The target was a MafI family immunity protein from Enterobacteriaceae. Its binding site spanned helices and adjoining loops, where acidic side chains lay among aromatic ones. The binder was a 75-residue minibinder that faced this surface with its first and fourth helices.

Target sequence: MREGIKTFGARFAGRVNAEKLRFAIEYVDFGESGLAFETICDYIVEEDAPISEEEYRLAVEIFNDYGGKWGGFSIEHMKALIVKEGGSAL

Starting binder: MSEAKREWLRAMAEIERIAEEVVGSGVRTDEEGARYLRRHYPEVSRGEVGPNPPEFLSKLKSVIHRLLVLLARAQ

In silico complex, binder last:
């Protein structure tokens, strides 16, 4: 799961500030993978990063793997960021 | 900006303000943080604040924890 959260976060390079992403992902190395995931989700919402349906489903899967404990506050807001392939990011 | 995003930003700003106050008071453990919230923010601690109060409290606790992890790392 630790690698899954790092892989998830890395997908957003170029859509979310890279320094912020490195900071969030670093929490995995402190044994704080749930906090890392939550922080990545916070930054996605904060920066209005466009995401795919697949990325949203992956976020929900990760959230459920933690027993609905981490990322729940921001995941609800991520749904509005889903864009269809070929759609406008605006 | 959407209404939902404005609510998110407002909630996050309030959460960050409270979390900074908690840690700034000298709290260094999650239990000390919970005790601080029970004493100084009883409505928040009882889950009575925000449009989705259980998520607001849970997020506040996680942001406090985040600050404590950062402090521990800086040591």
């Amino acid at each position: 799961m630790r690698e899954g959260i790092k892989t998830f976060g890395a997908r957003f390079a170029g859509r979310v500030n890279a320094e912020k992403l490195r900071f969030a992902i670093e929490y995995v190395d402190f044994g704080e993978s749930g906090l890392a995931f939550e922080t990545i989700c916070d930054y996605i919402v904060e920066e209005d990063a466009p995401i795919s349906e697949e990325e949203y489903r992956l976020a929900v899967e990760i959230f459920n793997d933690y027993g609905g404990k981490w990322g729940g506050f921001s995941i609800e807001h991520m749904k509005a960021l889903i864009v269809k392939e070929g759609g406008s990011a605006l | 900006m959407s209404e939902a995003k404005r609510e998110w930003l407002r909630a996050m700003a309030e959460i960050e303000r409270i979390a900074e106050e908690v840690v700034g008071s000298g709290v260094r453990t999650d239990e000390e943080g919970a005790r601080y919230l029970r004493r100084h923010y009883p409505e928040v601690s009882r889950g009575e604040v925000g449009p989705n109060p259980p998520e607001f409290l849970s997020k506040l606790k996680s942001v406090i924890h985040r600050l404590l992890v950062l402090l521990a790392r800086a040591q």

Nothing here was measured: every structure and every effect on binding was a computed prediction. Each round mutated the parent sequence, meaning the best design up to that point.

The first round combined W8N and F56Q. The binder's Trp8, in helix 1, lay against the target's Asp42, Val45, Glu46, Phe73 and His77 and hydrogen-bonded to Ser74, while Phe56, in helix 4, only grazed the target's Phe73. Predicted affinity fell sharply, and no reliable binding pose emerged. Losing two aromatic rings probably removed important packing, though their effects could not be separated.

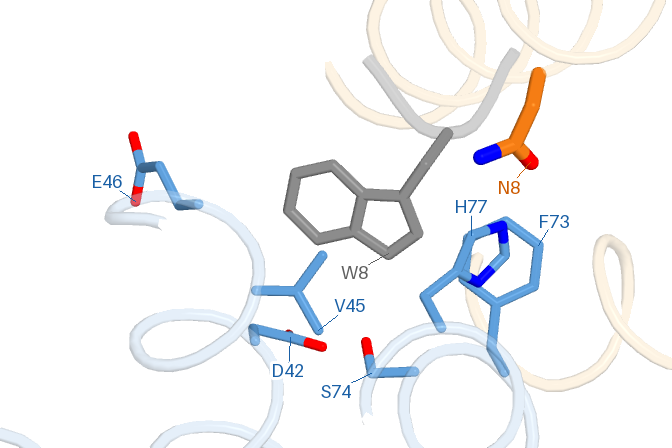
W8N overlaid on the parent's pose near target Asp42, Phe73 and His77, with the old side chain gray, the new one orange and target residues blue. In every panel, a dashed line is a polar contact in that particular model; some don't hold up in repeat predictions, and the text doesn't count them.

Round two tried E55L in helix 4, where the glutamate rested against the target's Phe73. With leucine installed, the design was predicted to be a superior binder, and it became the parent sequence. Leu55 touched both Gly72 and Phe73 on the target. A nonpolar side chain plausibly suited that ring better than a carboxylate, which is costly to pull out of water.

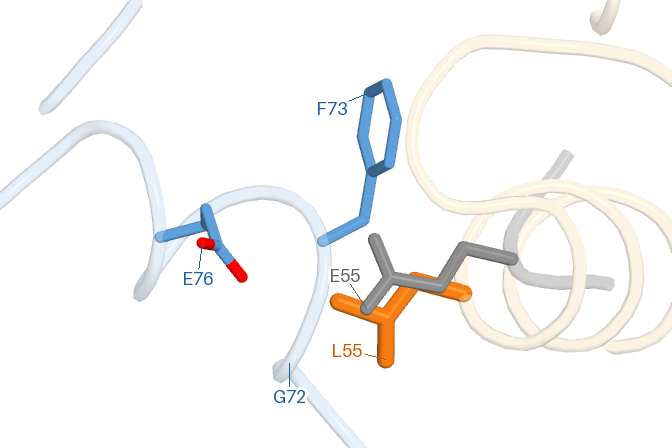
E55L beside target Gly72, Phe73 and Glu76.

Next came R66I, replacing a helix 4 arginine that leaned on the target's Leu35. Computed binding was far down, with no dependable pose. Isoleucine can pack against leucine, so the loss suggested that arginine's reach or its charge mattered on this acidic surface.

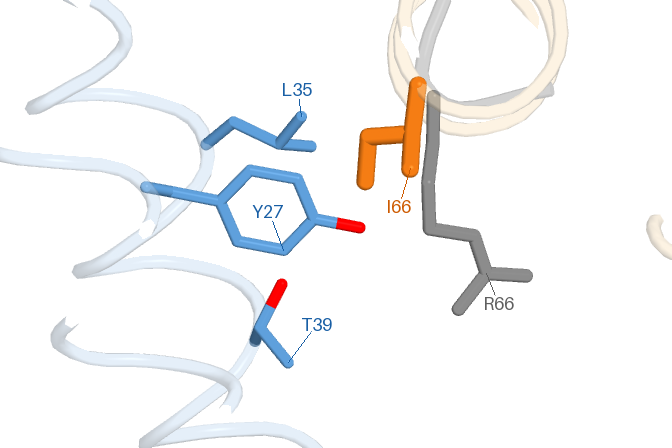
R66I overlaid on the parent's pose near target Tyr27, Leu35 and Thr39.

Round four paired K5Q with K59E. The binder's Lys5 lay along the target's Val45 and Glu46, hydrogen-bonded to their backbone and formed a salt bridge with Asp48. Lys59 touched the target's Phe73 and was salt-bridged to Glu38 and Asp42. Predicted affinity dropped steeply, and the complex could not be placed with confidence. Both positive charges were gone and a negative one had been added, so electrostatics was the likely cause.

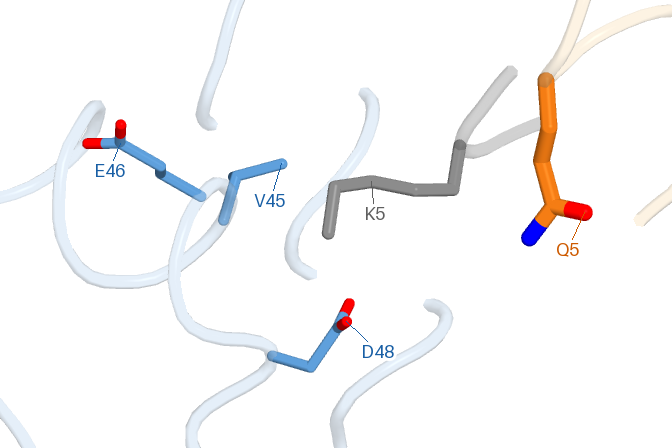
K5Q overlaid on the parent's pose near target Val45, Glu46 and Asp48.

In round five, H65W changed a helix 4 histidine that touched and hydrogen-bonded to the target's Glu32. The variant was predicted to be a roughly equivalent binder and was not carried forward. Tryptophan kept both interactions and also reached the target's Trp70. The position apparently had room for a larger ring but gained little from it.

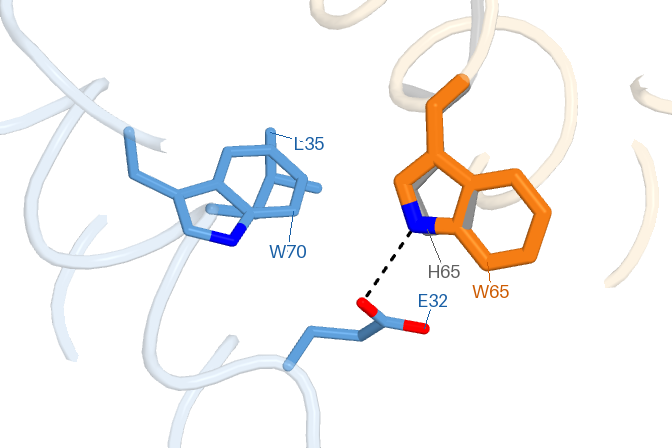
H65W beside target Glu32, Leu35 and Trp70.

Round six made K59P, at the lysine bridging the target's Glu38 and Asp42. Modelled binding was far below that of the parent sequence. Pro59 touched only Phe73, which the binder's Leu55 no longer reached. New contacts from the binder's Leu70 to target Phe23 and from Arg73 to target Glu26 did not compensate. The lost salt bridges probably mattered, and proline may also have distorted helix 4.

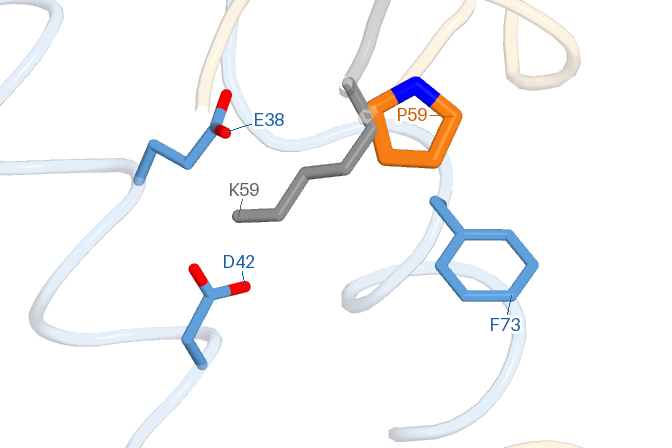
K59P beside target Glu38, Asp42 and Phe73.

Round seven joined A11M, where the binder's alanine met the target's Phe73, with R66E, where the arginine met Leu35. Affinity was predicted to fall a long way, and no trustworthy pose was found. Glutamate may have been repelled by the acidic site, or methionine may have crowded Phe73.

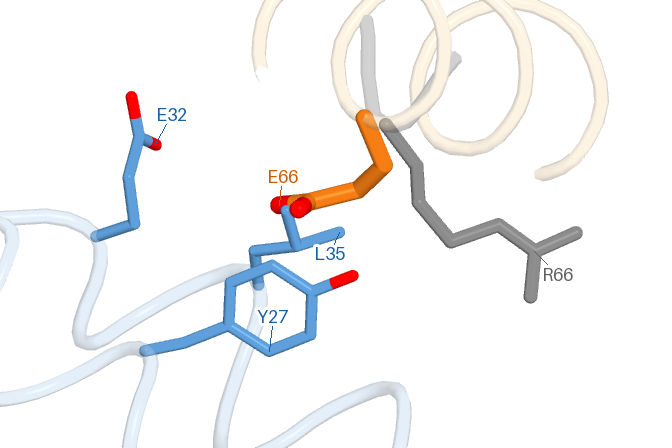
R66E overlaid on the parent's pose near target Tyr27, Glu32 and Leu35.

L55W and K59Q followed in round eight. The binder's Leu55 sat against the target's Gly72 and Phe73, and Lys59 paired with Glu38 and Asp42. With both mutations installed, the model gave a far inferior binder without a settled pose. Glutamine cannot form salt bridges, which may have been explanation enough, though tryptophan's bulk could have contributed.

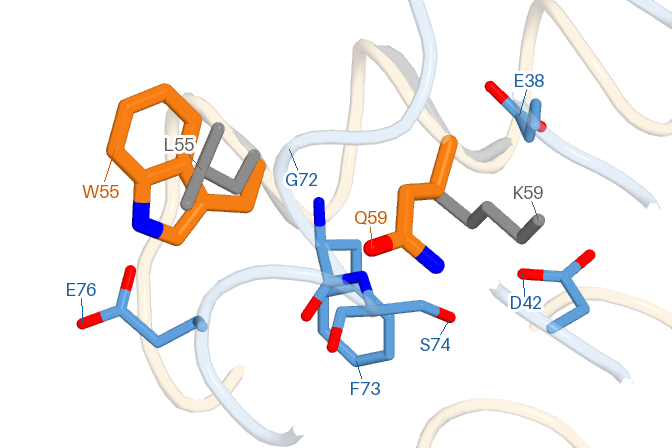
L55W and K59Q overlaid on the parent's pose near target Glu38, Asp42, Gly72 and Phe73.

Round nine introduced L70D near the end of helix 4, where the leucine rested on the target's Tyr27. Predicted binding was up, and this variant became the parent sequence. Asp70 hydrogen-bonded to Tyr27. A tyrosine offers a hydroxyl as well as a ring, and a short acceptor seemed to make better use of this one.

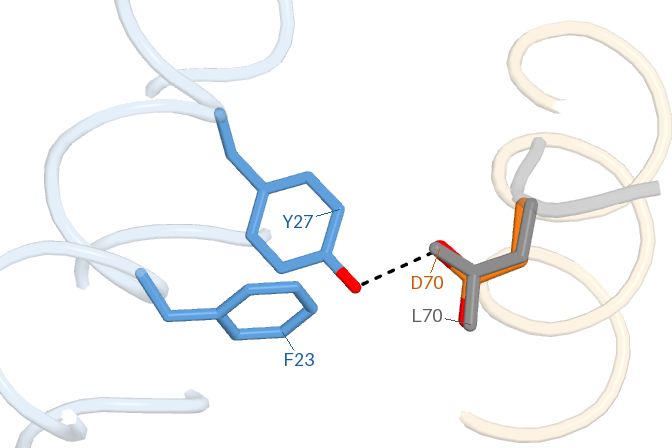
L70D beside target Phe23 and Tyr27.

Round ten combined K59M, at the salt-bridging lysine, with S62F. The binder's Ser62 hydrogen-bonded to the target's Glu38 and touched Trp70. Computed affinity fell heavily, leaving no credible pose. Both mutations took a polar partner from Glu38, probably leaving its charge poorly satisfied among nonpolar groups.

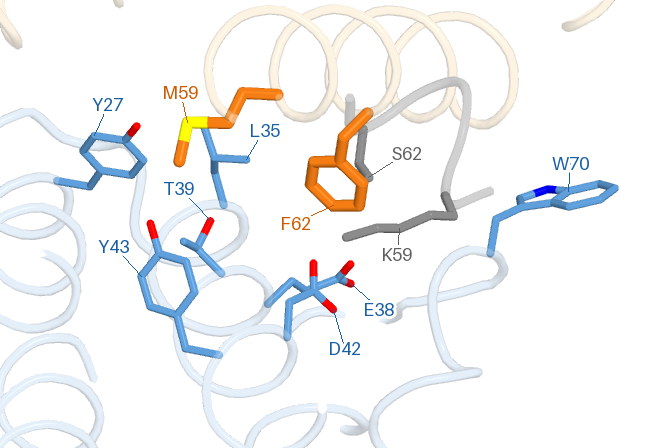
S62F and K59M near target Glu38, Asp42 and Trp70.

In round eleven, D70Q replaced the binder aspartate that hydrogen-bonded to the target's Tyr27. The result was predicted to be an inferior binder. Gln70 still made that bond, so the contacts alone did not explain the decline. Aspartate's charge or shorter length may have served better.

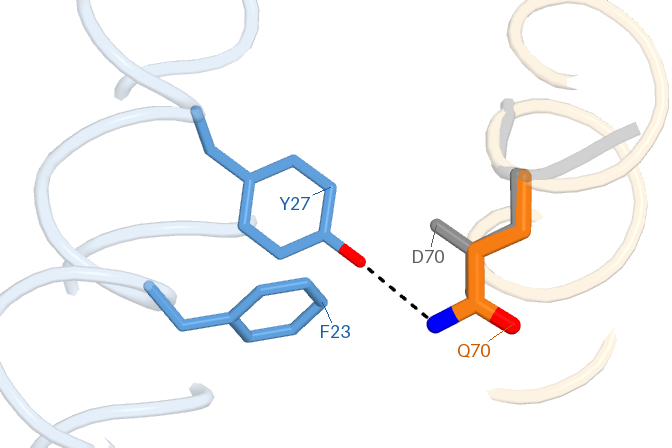
D70Q beside target Phe23 and Tyr27.

Round twelve tested F56L, at the binder phenylalanine that only brushed the target's Phe73. Predicted binding was sharply down, with no reliable pose. So light a contact could hardly account for this. Perhaps branched leucine fitted poorly among the binder's own helices.

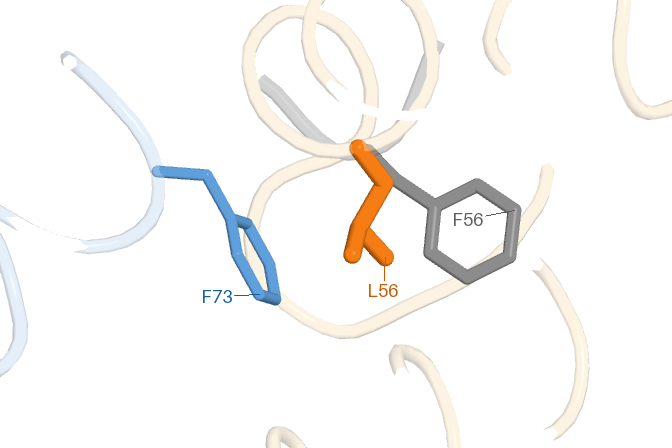
F56L overlaid on the parent's pose near target Phe73.

Round thirteen made W8Q, at the binder tryptophan lying among the target's Asp42, Val45, Glu46, Phe73 and His77. Predicted affinity fell greatly, and the pose became uncertain. This mutation isolated position 8: glutamine can donate a hydrogen bond, but it presumably could not replace the broad packing surface of the indole ring.

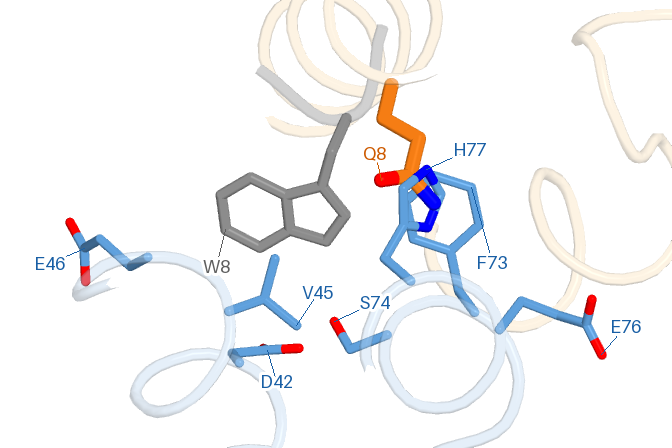
W8Q overlaid on the parent's pose near target Val45, Phe73, Ser74 and His77.

In round fourteen, A4H enlarged a helix 1 alanine that scarcely reached the target's His77. With histidine there, the design was modelled as a much inferior binder and had no convincing pose. The alanine's faint contact offered no clear explanation.

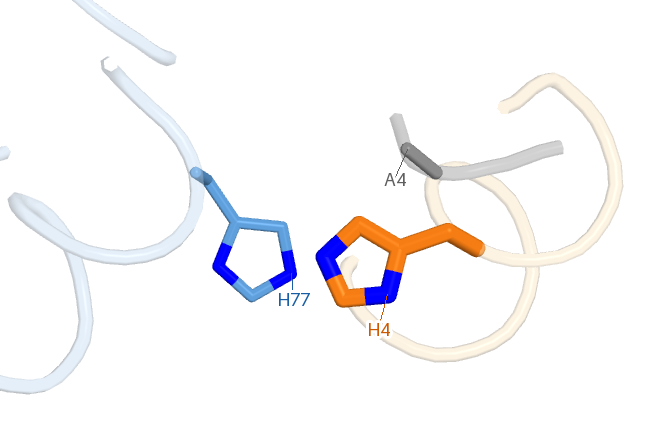
A4H overlaid on the parent's pose near target His77.

Round fifteen paired M12K with F56M. The binder's Met12 rested on the target's Phe73, and Phe56 grazed the same ring. Computed binding was up, and both mutations entered the parent sequence. Lys12 kept the Phe73 contact and added Asp42, while Met56 remained marginal. The binder's Ile15 now met Phe73, and Leu55 left it. Lysine plausibly offered a nonpolar stem to the ring and a positive tip to the acidic surroundings, although no salt bridge was seen and neither mutation was tested alone.

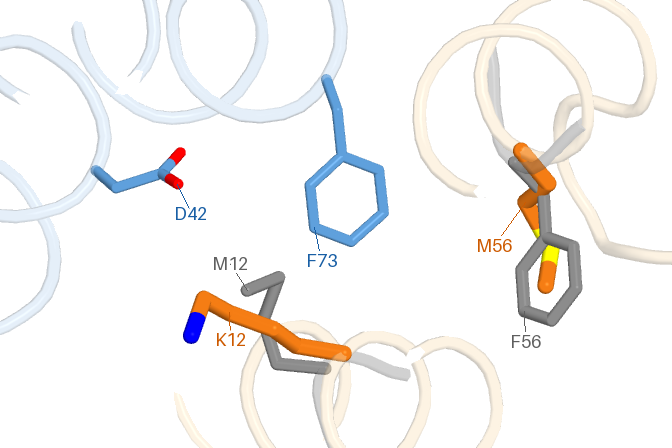
M12K and F56M beside target Asp42 and Phe73.

Round sixteen combined A4H, at the alanine near the target's His77, with S58W, at a helix 4 serine hydrogen-bonded to the backbone of the target's Lys69. Predicted affinity fell. His4 skimmed the target's His77 and Ala80, while Trp58 kept the backbone bond and lay against Lys69 and Trp70. The binder's Arg73 gained target Phe23 and Tyr27, but Leu55, Lys59 and His65 lost their packing against target Glu76, Glu38 and Trp70, respectively. The added bulk may have shifted helix 4, though neither mutation could be singled out.

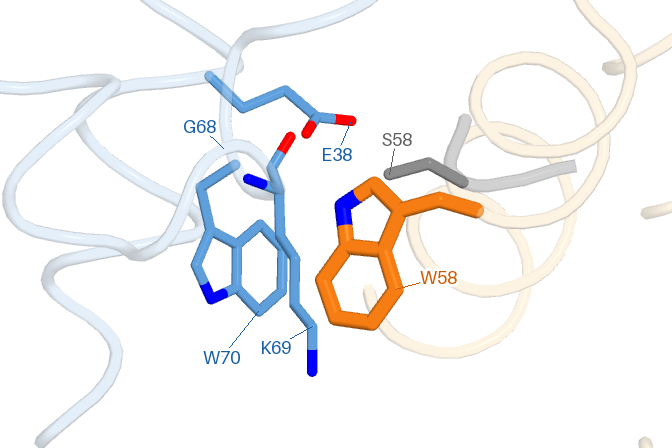
S58W near target Glu38, Lys69 and Trp70.

Round seventeen tried H65R, where the binder's histidine hydrogen-bonded to the target's Glu32 and also touched Trp70. The variant was expected to be an inferior binder. Arg65 formed a salt bridge with Glu32 and met Leu35, but lost Trp70. Since tryptophan had been tolerated here, a ring seemed to suit this spot better than a flexible cation.

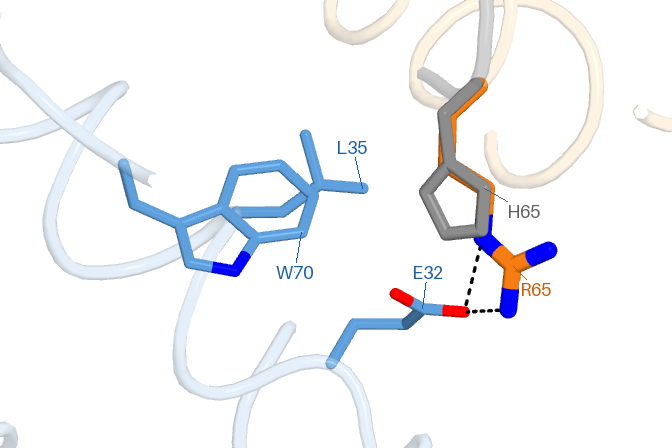
H65R beside target Glu32, Leu35 and Trp70.

Round eighteen made V63E, at a helix 4 valine with no consistent target contact. Predicted binding was far down, and no secure pose remained. Interface contacts did not explain this, but the charge may have disturbed the binder's core or been repelled by the target's acids.

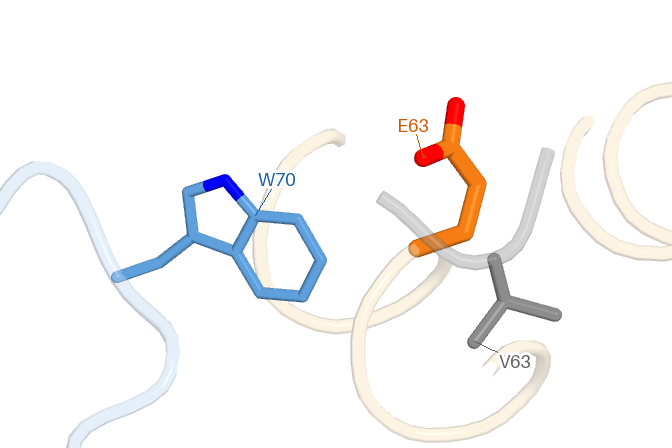
V63E overlaid on the parent's pose near target Trp70.

The best design overall came from round fifteen and carried M12K, E55L, F56M and L70D. It was predicted to bind far better than the starting binder, with a confidently modelled interface.

Final binder: MSEAKREWLRAKAEIERIAEEVVGSGVRTDEEGARYLRRHYPEVSRGEVGPNPPLMLSKLKSVIHRLLVDLARAQ

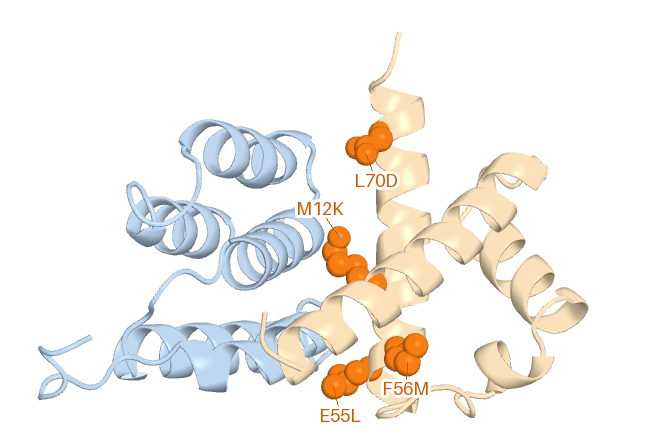
The whole final complex, with the target pale blue, the binder pale orange and side chains that differ from the start as orange spheres.

For this target, the predictions favored a large aromatic side chain at binder position 8, against the target's Val45, Phe73 and His77, and lysine at 59, facing Glu38 and Asp42. They also favored arginine at 66 over Tyr27 and Leu35, leucine at 55 beside Gly72, a ring at 65 between Glu32 and Trp70, and aspartate at 70 to hydrogen-bond with Tyr27. Lys12 with Met56 was favored as a pair. The binder's Lys5 and Ser62 supplied polar partners for the target's Asp48 and Glu38, though they were only ever changed alongside Lys59.

The changes to avoid were small polar residues at 8, loss of the positive charge at 59 or 66, histidine at 4, leucine at 56 and glutamate at 63. The last three showed that positions with little or no target contact could still weigh heavily on predicted binding.